Mutations in a minibinder for a PTS glucose-family IIA component

The target is the IIA component of a PTS system, glucose subfamily, from Bacillota.

Target sequence: MFKKLFKKEKSETVYAHATGEFIPLSDVPDPVFNQKMMGEGIAIKPTNGTIVAPISGEIIQLADTLHAFGIRSELGQEILVHIGLETVALKGEGFKALAAMGDKVEKGDGIIQVDLAYIEEHAASTIVPMVVTNSADGKFEFEWKEVTETIAGKTEVFTTSSKS

Starting binder, the first running best: DDLLDLLKIMSKVLQFLQKVTNKDDDTSSSKKYREKYESVITIFEKFLKELSTKIEENKDDPEKYEIYDTFKFAFKMSLNRLKRKLEELEEN

Modelled complex:
């Protein structure tokens, strides 16, 4: 009860960045993600190749090979979405940009279009981790949703509030 | 395992940079904050050059190539946030 009174300021909801199956971050077969070296988050094994903005914000980083993007939210979360595993080596094959560096986007807007069959054949995995890279400094409190299947831009995956 | 140990070190370096860039700033015009940010930026730009070397050295190992690239991506996000804060201080 008292914590809710101290959290009256601002909170925001992060939505699924893909349509597919929810994967706990601990189950991602990559130590960088499963040991939370990049921060707290979740992953999705997509069934649809359209990767979307998980929250309204600004695209602050976009990999030249289009396998990852960074988005900044209103509360200042900096969210990394990494598309597939061992996909940087594909050098952009199978990826198309739907948005550009610096774009202001709404949740659910398409950011990257992915050929899932190509990634399944040529990379280690189609799993798409999503992490809050600045989650470790203690400024954010996360409320994780219980999720099994997701719809891009529609399914809530966690809510974030600022700690004071 | 030497790789795992290196990843743990890189993770701690990233957490340090994030801690610096996430610090609440109740004054945007402090000369001491500007000098602090400039010093941190200089150090981490050199570090990013070393990561770029690691990426090139491992371009034929998809797992390591991605690992180092992912760290570089995350470092750039945090470093760019710090550069934006520095730019705000210079405009005041």
């Amino acid at each position: 009860m008292f914590k809710k009174l101290f959290k009256k300021e601002k909170s925001e909801t992060v939505y699924a960045h893909a349509t597919g199956e929810f994967i706990p971050l601990s189950d991602v077969p990559d130590p960088v993600f499963n040991q939370k070296m990049m921060g707290e988050g979740i992953a999705i094994k997509p069934t649809n190749g359209t990767i979307v903005a998980p929250i309204s914000g600004e695209i602050i980083q976009l990999a030249d090979t289009l396998h990852a993007f960074g988005i900044r939210s209103e509360l200042g979360q900096e969210i990394l979405v990494h598309i597939g595993l061992e996909t940087v080596a594909l050098k952009g094959e199978g990826f198309k940009a739907l948005a550009a560096m610096g774009d202001k986007v709404e949740k659910g807007d398409g950011i990257i279009q992915v050929d899932l069959a190509y990634i399944e054949e040529h990379a280690a995995s189609t799993i798409v981790p999503m992490v809050v890279t600045n989650s470790a400094d203690g400024k954010f409190e996360f409320e994780w949703k219980e999720v099994t299947e997701t719809i891009a831009g529609k399914t809530e995956v966690f809510t974030t509030s600022s700690k004071s | 395992d030497d790789l795992l140990d290196l990843l743990k070190i890189m993770s701690k370096v990233l957490q340090f940079l994030q801690k610096v860039t996430n610090k609440d700033d109740d004054t945007s015009s402090s000369k001491k904050y500007r000098e602090k940010y400039e010093s941190v930026i200089t150090i981490f730009e050199k570090f990013l050059k070393e990561l770029s070397t690691k990426i090139e050295e491992n371009k034929d190992d998809p797992e390591k190539y991605e690992i180092y690239d992912t760290f570089k991506f995350a470092f750039k996000m945090s470093l760019n946030r710090l550069k934006r804060k520095l730019e705000e201080l210079e405009e005041n």

The structures described here are computed models, and every verdict of better or worse comes from predicted interface scores, not from measured affinities.

What happens when the binder's third helix takes P62G, F71L and K76E together? In the starting design, P62 rests against target E86, F71 covers target M37 and M38, and K76 only grazes target Q61.

Result: predicted binding is weaker, so the start remains the running best. G62 makes only slight contact with E86, L71 reaches V32 and M38, and E76 gains a hydrogen bond to Q61. On helix 1, L7, S11 and L14 lose their methionine contacts. Leucine is smaller than phenylalanine and not aromatic, which may leave the methionines less well covered, but the mutations are not separated.

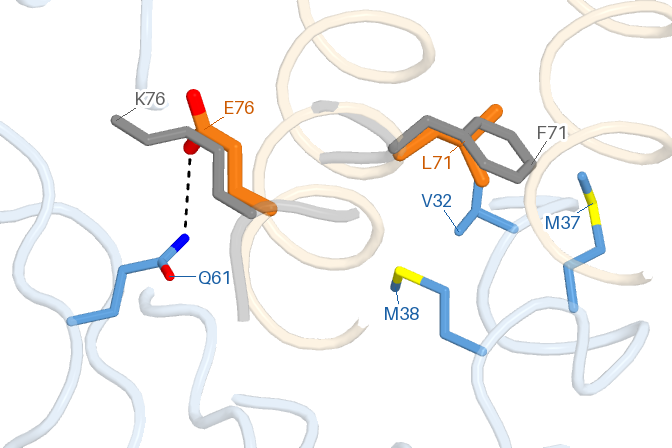
F71L and K76E near target V32, M37, M38 and Q61, with old side chains gray, new ones orange and target residues blue. Only one of the repeated predictions is pictured each time, with dashes for its possible hydrogen bonds; the text counts only contacts that most of the models share.

Further along helix 3, S78 and N80 sit at the fringe, lightly touching target E78 and Q61. Can S78K and N80L draw more from them?

Result: a large predicted loss, and neither mutation is kept. K78 does hydrogen-bond to the backbone of T133, and binder R81 gains a salt bridge with D137. L80 still makes only slight contact, now with I60 and Q61, while S11, L14 and Q18 on helix 1 lose contacts. A greasy leucine probably gains little beside polar Q61, though the contacts do not fully explain so large a drop.

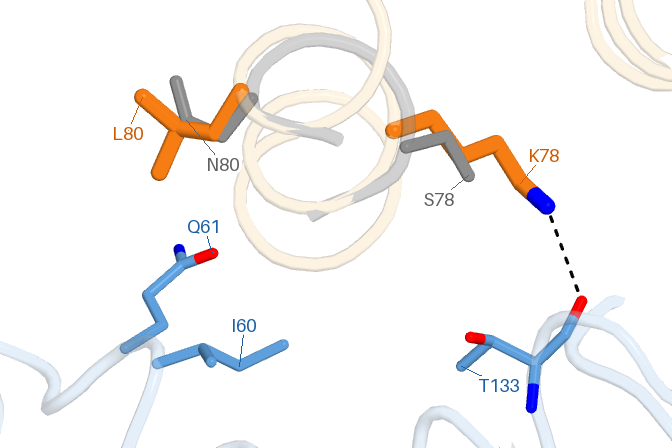
S78K and N80L near target I60, Q61 and T133.

What if two larger helix 3 side chains are changed, Y65A and M77I? Y65 lies against target V88 and A89. M77 touches Q61, G70, E78, L80 and T133, and its backbone hydrogen-bonds to Q61.

Result: this variant is computed to be unfavorable, and the start still stands. A65 merely grazes V88, and I77 keeps Q61 and E78, adds I60, and loses the backbone hydrogen bond. Binder R84 also loses its salt bridge with E78. Alanine is probably too small to replace tyrosine's contact, but M77I may share the blame.

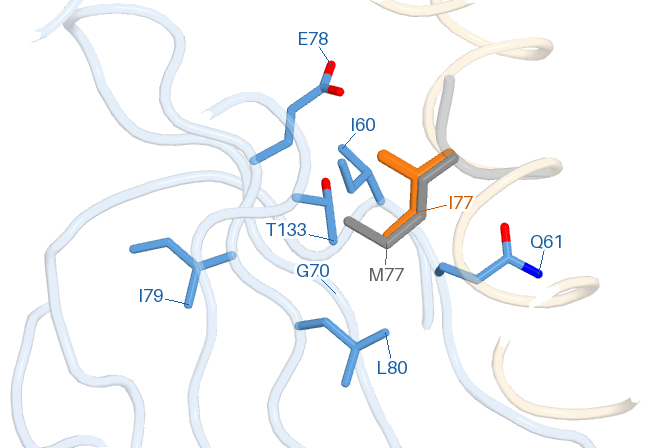
M77I near target I60, Q61, G70, E78, I79, L80 and T133.

If small is one direction, what about large? The next variant carries D69W and M77W. D69 hydrogen-bonds to target H67 and touches V88; M77 has the contacts just described.

Result: predicted binding is much weaker, and both mutations are dropped. W69 does gain surface against A63, H67 and V88, but W77 is left with I60, Q61 and E78, without its backbone hydrogen bond. T70, R81 and R84 lose polar or packing contacts nearby. The likely reason is that such bulky side chains disturb their neighbors.

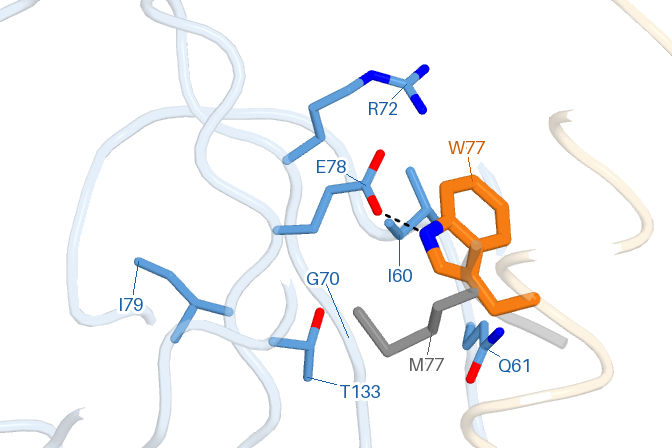
M77W near target I60, Q61, G70, R72, E78, I79 and T133.

Now consider charge, with D24A and E63K. On helix 1, D24 forms a salt bridge with target K139. On helix 3, E63 sits near target E86, negative beside negative.

Result: a predicted gain, and the variant becomes the running best, carrying A24 and K63 forward. A24 has no lasting contact with the target, and K63 makes slight contact with E86. Replacing a like charge with an opposite one beside E86 plausibly helps. Losing the D24 salt bridge has no such obvious benefit, and the mutations are not tested apart.

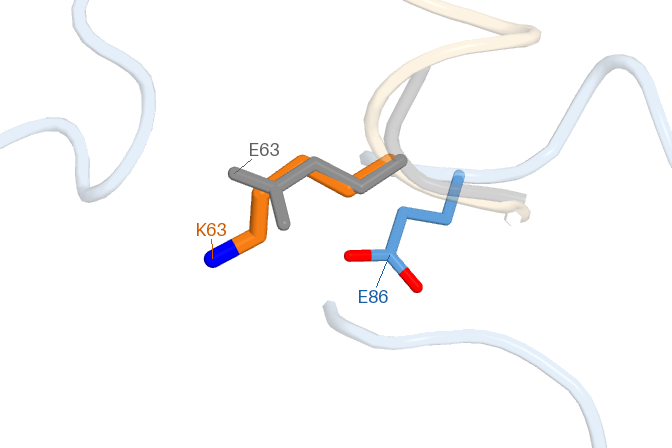
E63K near target E86.

Can helix 1 be improved with K8R and Q18H? K8 lightly touches target Q35 and M37, and Q18 hydrogen-bonds to the backbone of T133.

Result: the variant is predicted to be about level with the running best, which stays unchanged. R8 hydrogen-bonds to Q35, and H18 keeps the bond to T133 while also resting against T133 and N134. Binder K19, however, loses its contact with D137. Histidine is polar like glutamine, which fits its keeping the same partner.

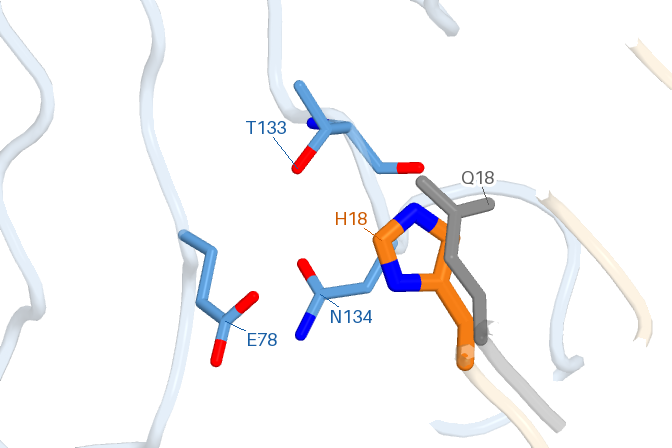
Q18H near target E78, T133 and N134.

How much do the polar side chains of helix 3 matter? Try I67L, D69G and R81K. I67 touches target V32, and D69 reaches H67 and V88. R81 pairs with E78 and hydrogen-bonds to the backbone of G76, though it lies near the like charges of R72 and K139.

Result: predicted binding is weaker, and the running best holds. L67 still meets V32 and K81 keeps the salt bridge with E78, but G69 has no lasting contact. Glycine has no side chain to offer H67, a likely part of the loss, though the contribution of each mutation is unknown.

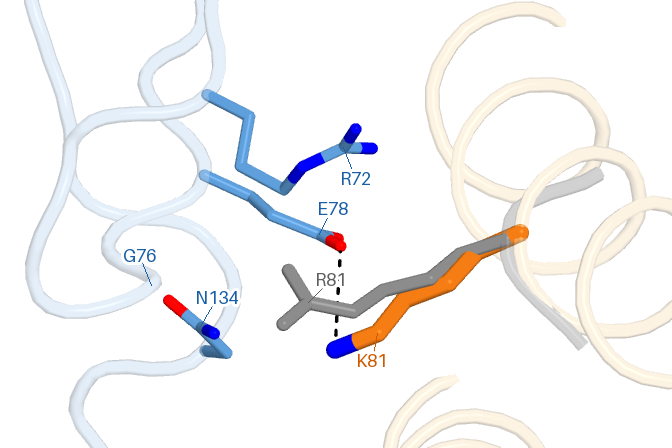
R81K near target R72, G76, E78 and N134.

Could M77 be traded for a charged residue? This variant has Y65G and M77E. Y65 still covers target V88 and A89, and M77 still touches Q61, G70, E78 and L80, with its backbone bonded to Q61.

Result: the pair is computed to be unfavorable and goes no further. E77 hydrogen-bonds to Q61 and T133 but sits near E78, while G65 only brushes V88. S11 and L14 lose their methionine contacts. Two negative charges close together at E77 and E78 are a plausible cost, as is the missing side chain at 65.

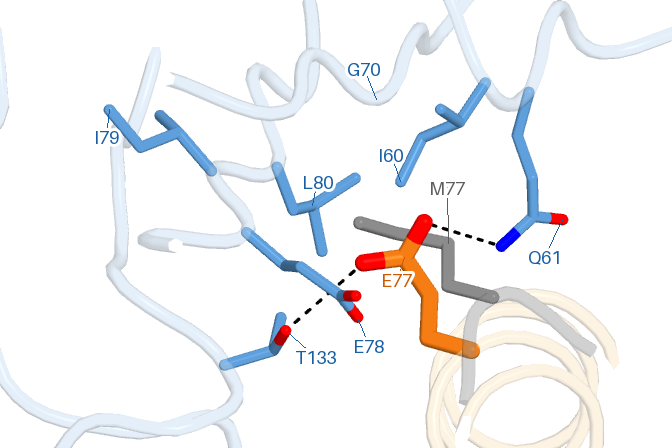
M77E near target I60, Q61, G70, E78, I79, L80 and T133.

Is the R81 salt bridge with target E78 indispensable? The mutations are L4I, K76R and R81M. L4 lightly touches target Q35 and M37, and K76 lightly touches Q61.

Result: no clear predicted change, so the running best keeps its place. M81 gives up the salt bridge and lies against I60 and R72. I4 now meets P31, R76 rests on Q61, and Q18 gains contacts with T133 and N134. These gains may offset the lost charge pair.

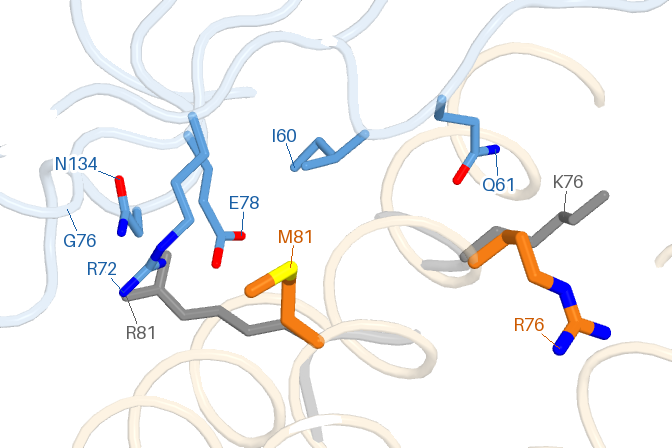
K76R and R81M near target I60, Q61, R72, G76, E78 and N134.

What do S11P, N22S and Y65I do together? On helix 1, S11 hydrogen-bonds to the backbone of target M37, and N22 hydrogen-bonds to D137. On helix 3, Y65 covers V88 and A89.

Result: predicted binding is about the same, and none of the mutations is adopted. P11 still touches M37 but without the hydrogen bond, S22 bonds to K139 instead, and I65 keeps both V88 and A89. Binder D25 loses its salt bridge with K139. Isoleucine is greasy and fairly large, so it can plausibly stand in for tyrosine here.

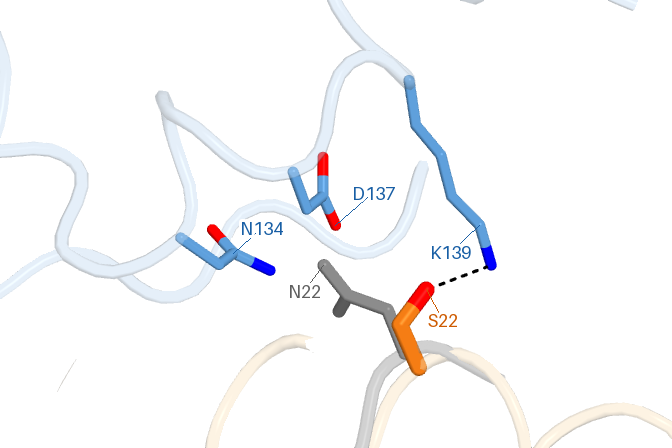
N22S near target N134, D137 and K139.

What if L14V on helix 1 is joined by M77I on helix 3? L14 touches target M38, and M77 keeps its contacts with Q61, G70, E78 and L80.

Result: a predicted loss, leaving the running best as it was. V14 has no lasting contact with the target. I77 retains its backbone hydrogen bond to Q61 this time, but no longer touches G70 or L80. S11 and E66 lose contacts too. Valine is shorter than leucine, which may explain why M38 is out of reach.

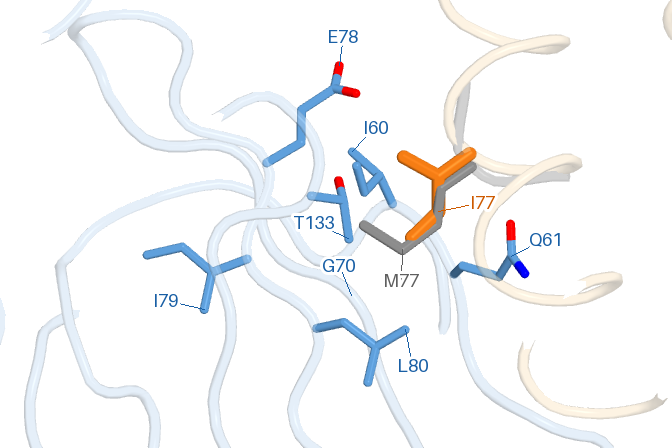
M77I near target I60, Q61, G70, E78, I79, L80 and T133.

How much depends on the aromatic ring of F73? The variant combines L4Y, F73V and R84M. F73 on helix 3 is surrounded by target Q61, A63, A68, F69 and L80, and its backbone hydrogen-bonds to Q61. L4 makes light contacts, and R84 lies near the like charge of R72.

Result: this variant is predicted to bind less well, and it is set aside. V73 touches only Q61 and loses the backbone bond, as does M77. Y4 grazes Q35, and M84 has no lasting contact. Valine is probably too small to fill the space the ring occupied, though the other mutations may contribute.

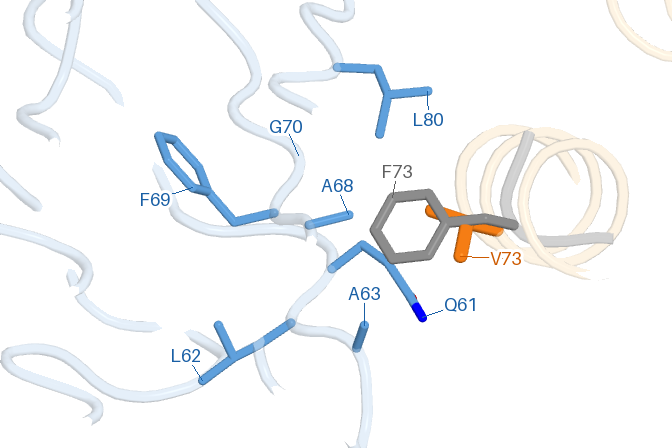
F73V near target Q61, L62, A63, A68, F69, G70 and L80.

Does the polar end of Q18 matter, and can Y65 be leucine? Try Q18M and Y65L. Q18 hydrogen-bonds to the backbone of target T133; Y65 rests on V88 and A89.

Result: computed binding is essentially unchanged, and the running best carries on. M18 loses the hydrogen bond but lies against T133, and L65 covers V88 and A89 as tyrosine did. Binder I67 loses V32 while L7 gains P31. Greasy contact may be making up for the lost hydrogen bond.

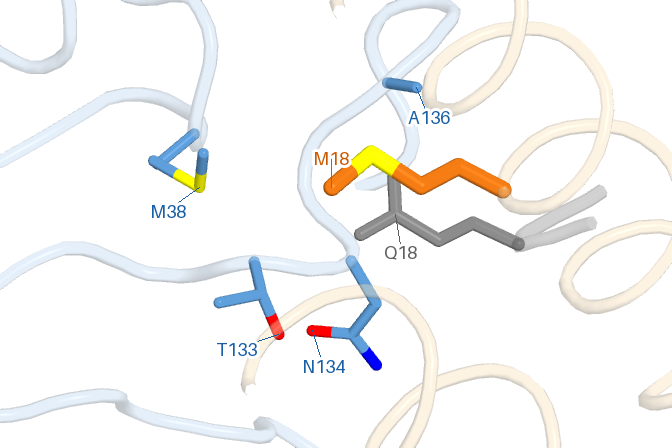
Q18M near target M38, T133, N134 and A136.

What about a neutral polar residue at 77? Here are L7A, Y65H and M77Q. L7 on helix 1 touches target M37, while Y65 and M77 have their familiar partners.

Result: there is little predicted difference, and the running best remains. Q77 touches I60 and E78 and hydrogen-bonds to T133. A7 still meets M37, H65 still covers V88 and A89, and K63 forms a salt bridge with E86, though L14 and E66 lose contacts. Unlike glutamate, glutamine brings no negative charge near E78, which may be why it is tolerated.

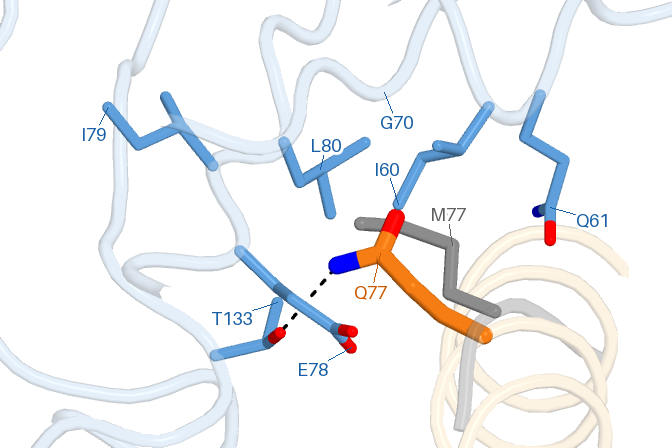
M77Q near target I60, Q61, G70, E78, I79, L80 and T133.

Would leucine serve better than valine at 73? This variant has Y65N, F73L and R81F, affecting the V88 and A89 contact, the F73 site and the E78 salt bridge.

Result: predicted binding is weaker, and nothing is carried forward. L73 touches Q61 and A63 but not A68, F69 or L80. N65 only skims V88, and F81 lies against R72 without the salt bridge. New polar contacts from N22 and D25 do not rescue the variant. Again, a side chain smaller than phenylalanine probably leaves space unfilled.

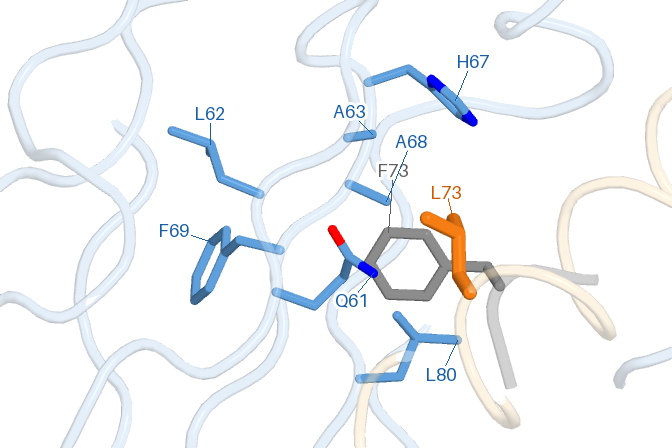
F73L near target Q61, L62, A63, H67, A68, F69 and L80.

Should E66 be negative at all? The mutations are E66Q and K76E. E66 hydrogen-bonds to the backbone of target E86, T87 and V88 and touches H82, L85, E86 and V88, but it lies near D30, another negative residue. K76 lightly touches Q61.

Result: the prediction barely moves, and the running best is kept. Q66 hydrogen-bonds to D30 and keeps most of its other contacts, losing V88. E76 hydrogen-bonds to Q61, while T70 loses its bond to H82. The neutral side chain plausibly eases the clash of charge with D30, with losses elsewhere balancing it.

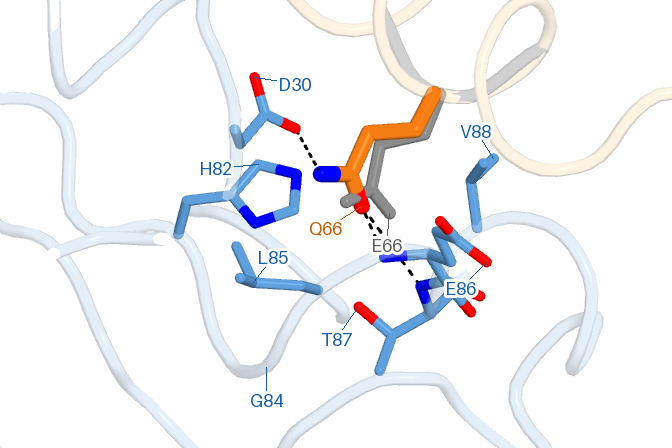
E66Q near target D30, H82, G84, L85, E86, T87 and V88.

And if residue 66 becomes shorter as well as neutral? The variant is K19L, Y65L and E66N. K19 on helix 1 touches target D137; Y65 and E66 have the contacts already described.

Result: a predicted gain, and the variant becomes the running best, with all of its mutations kept. N66 hydrogen-bonds to D30 and touches E86, giving up the backbone bonds. L19 still meets D137, L65 still covers V88 and A89, and K63 now forms a salt bridge with E86. Exchanging a like charge for a hydrogen bond at D30 is a plausible reason, but K19L and E66N are not separated.

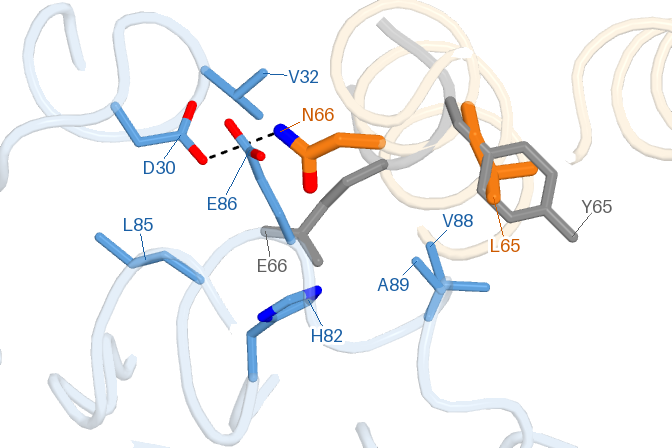
Y65L and E66N near target D30, V32, H82, L85, E86, V88 and A89.

This last variant is the overall best by prediction. It differs from the start by K19L, D24A, E63K, Y65L and E66N.

Final binder: DDLLDLLKIMSKVLQFLQLVTNKADDTSSSKKYREKYESVITIFEKFLKELSTKIEENKDDPKKLNIYDTFKFAFKMSLNRLKRKLEELEEN

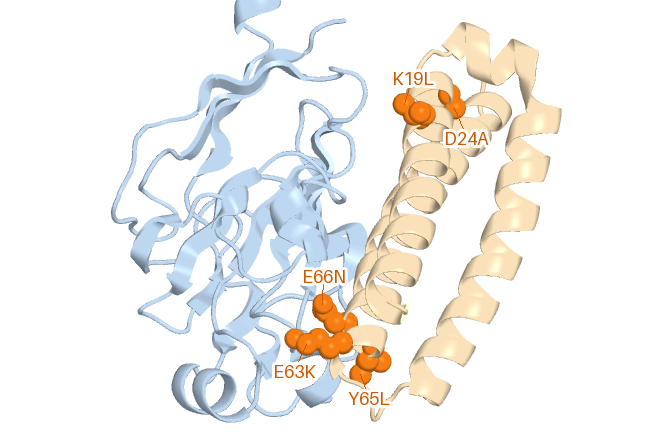
The whole final complex, with the target pale blue, the binder pale orange and the side chains that differ from the start shown as orange spheres.

So what does this target want from a binder? The predictions favor a third helix that carries most of the interface. At 73 they favor phenylalanine among Q61, A63, A68, F69 and L80; both smaller replacements came in weaker variants. At 77, methionine is the safest choice: glutamine is tolerated, while isoleucine, glutamate and tryptophan all appeared in losing combinations. At 65, a side chain large enough to cover V88 and A89 is favored, whether leucine, isoleucine, histidine or tyrosine, whereas alanine, glycine and asparagine accompanied losses.

Charge matters around D30 and E86. The predictions favor a neutral polar residue at 66 and lysine at 63, and advise against negative charge there. Keeping D69 near H67 looks prudent, as does keeping F71 and L14 against the methionines, though each was changed only alongside other mutations. Position 18 is more forgiving, and R81 is less clear, since methionine there held level while lysine and phenylalanine came in weaker variants. Finally, the predictions warn against S78K with N80L, and against adding bulk at 69 and 77 together.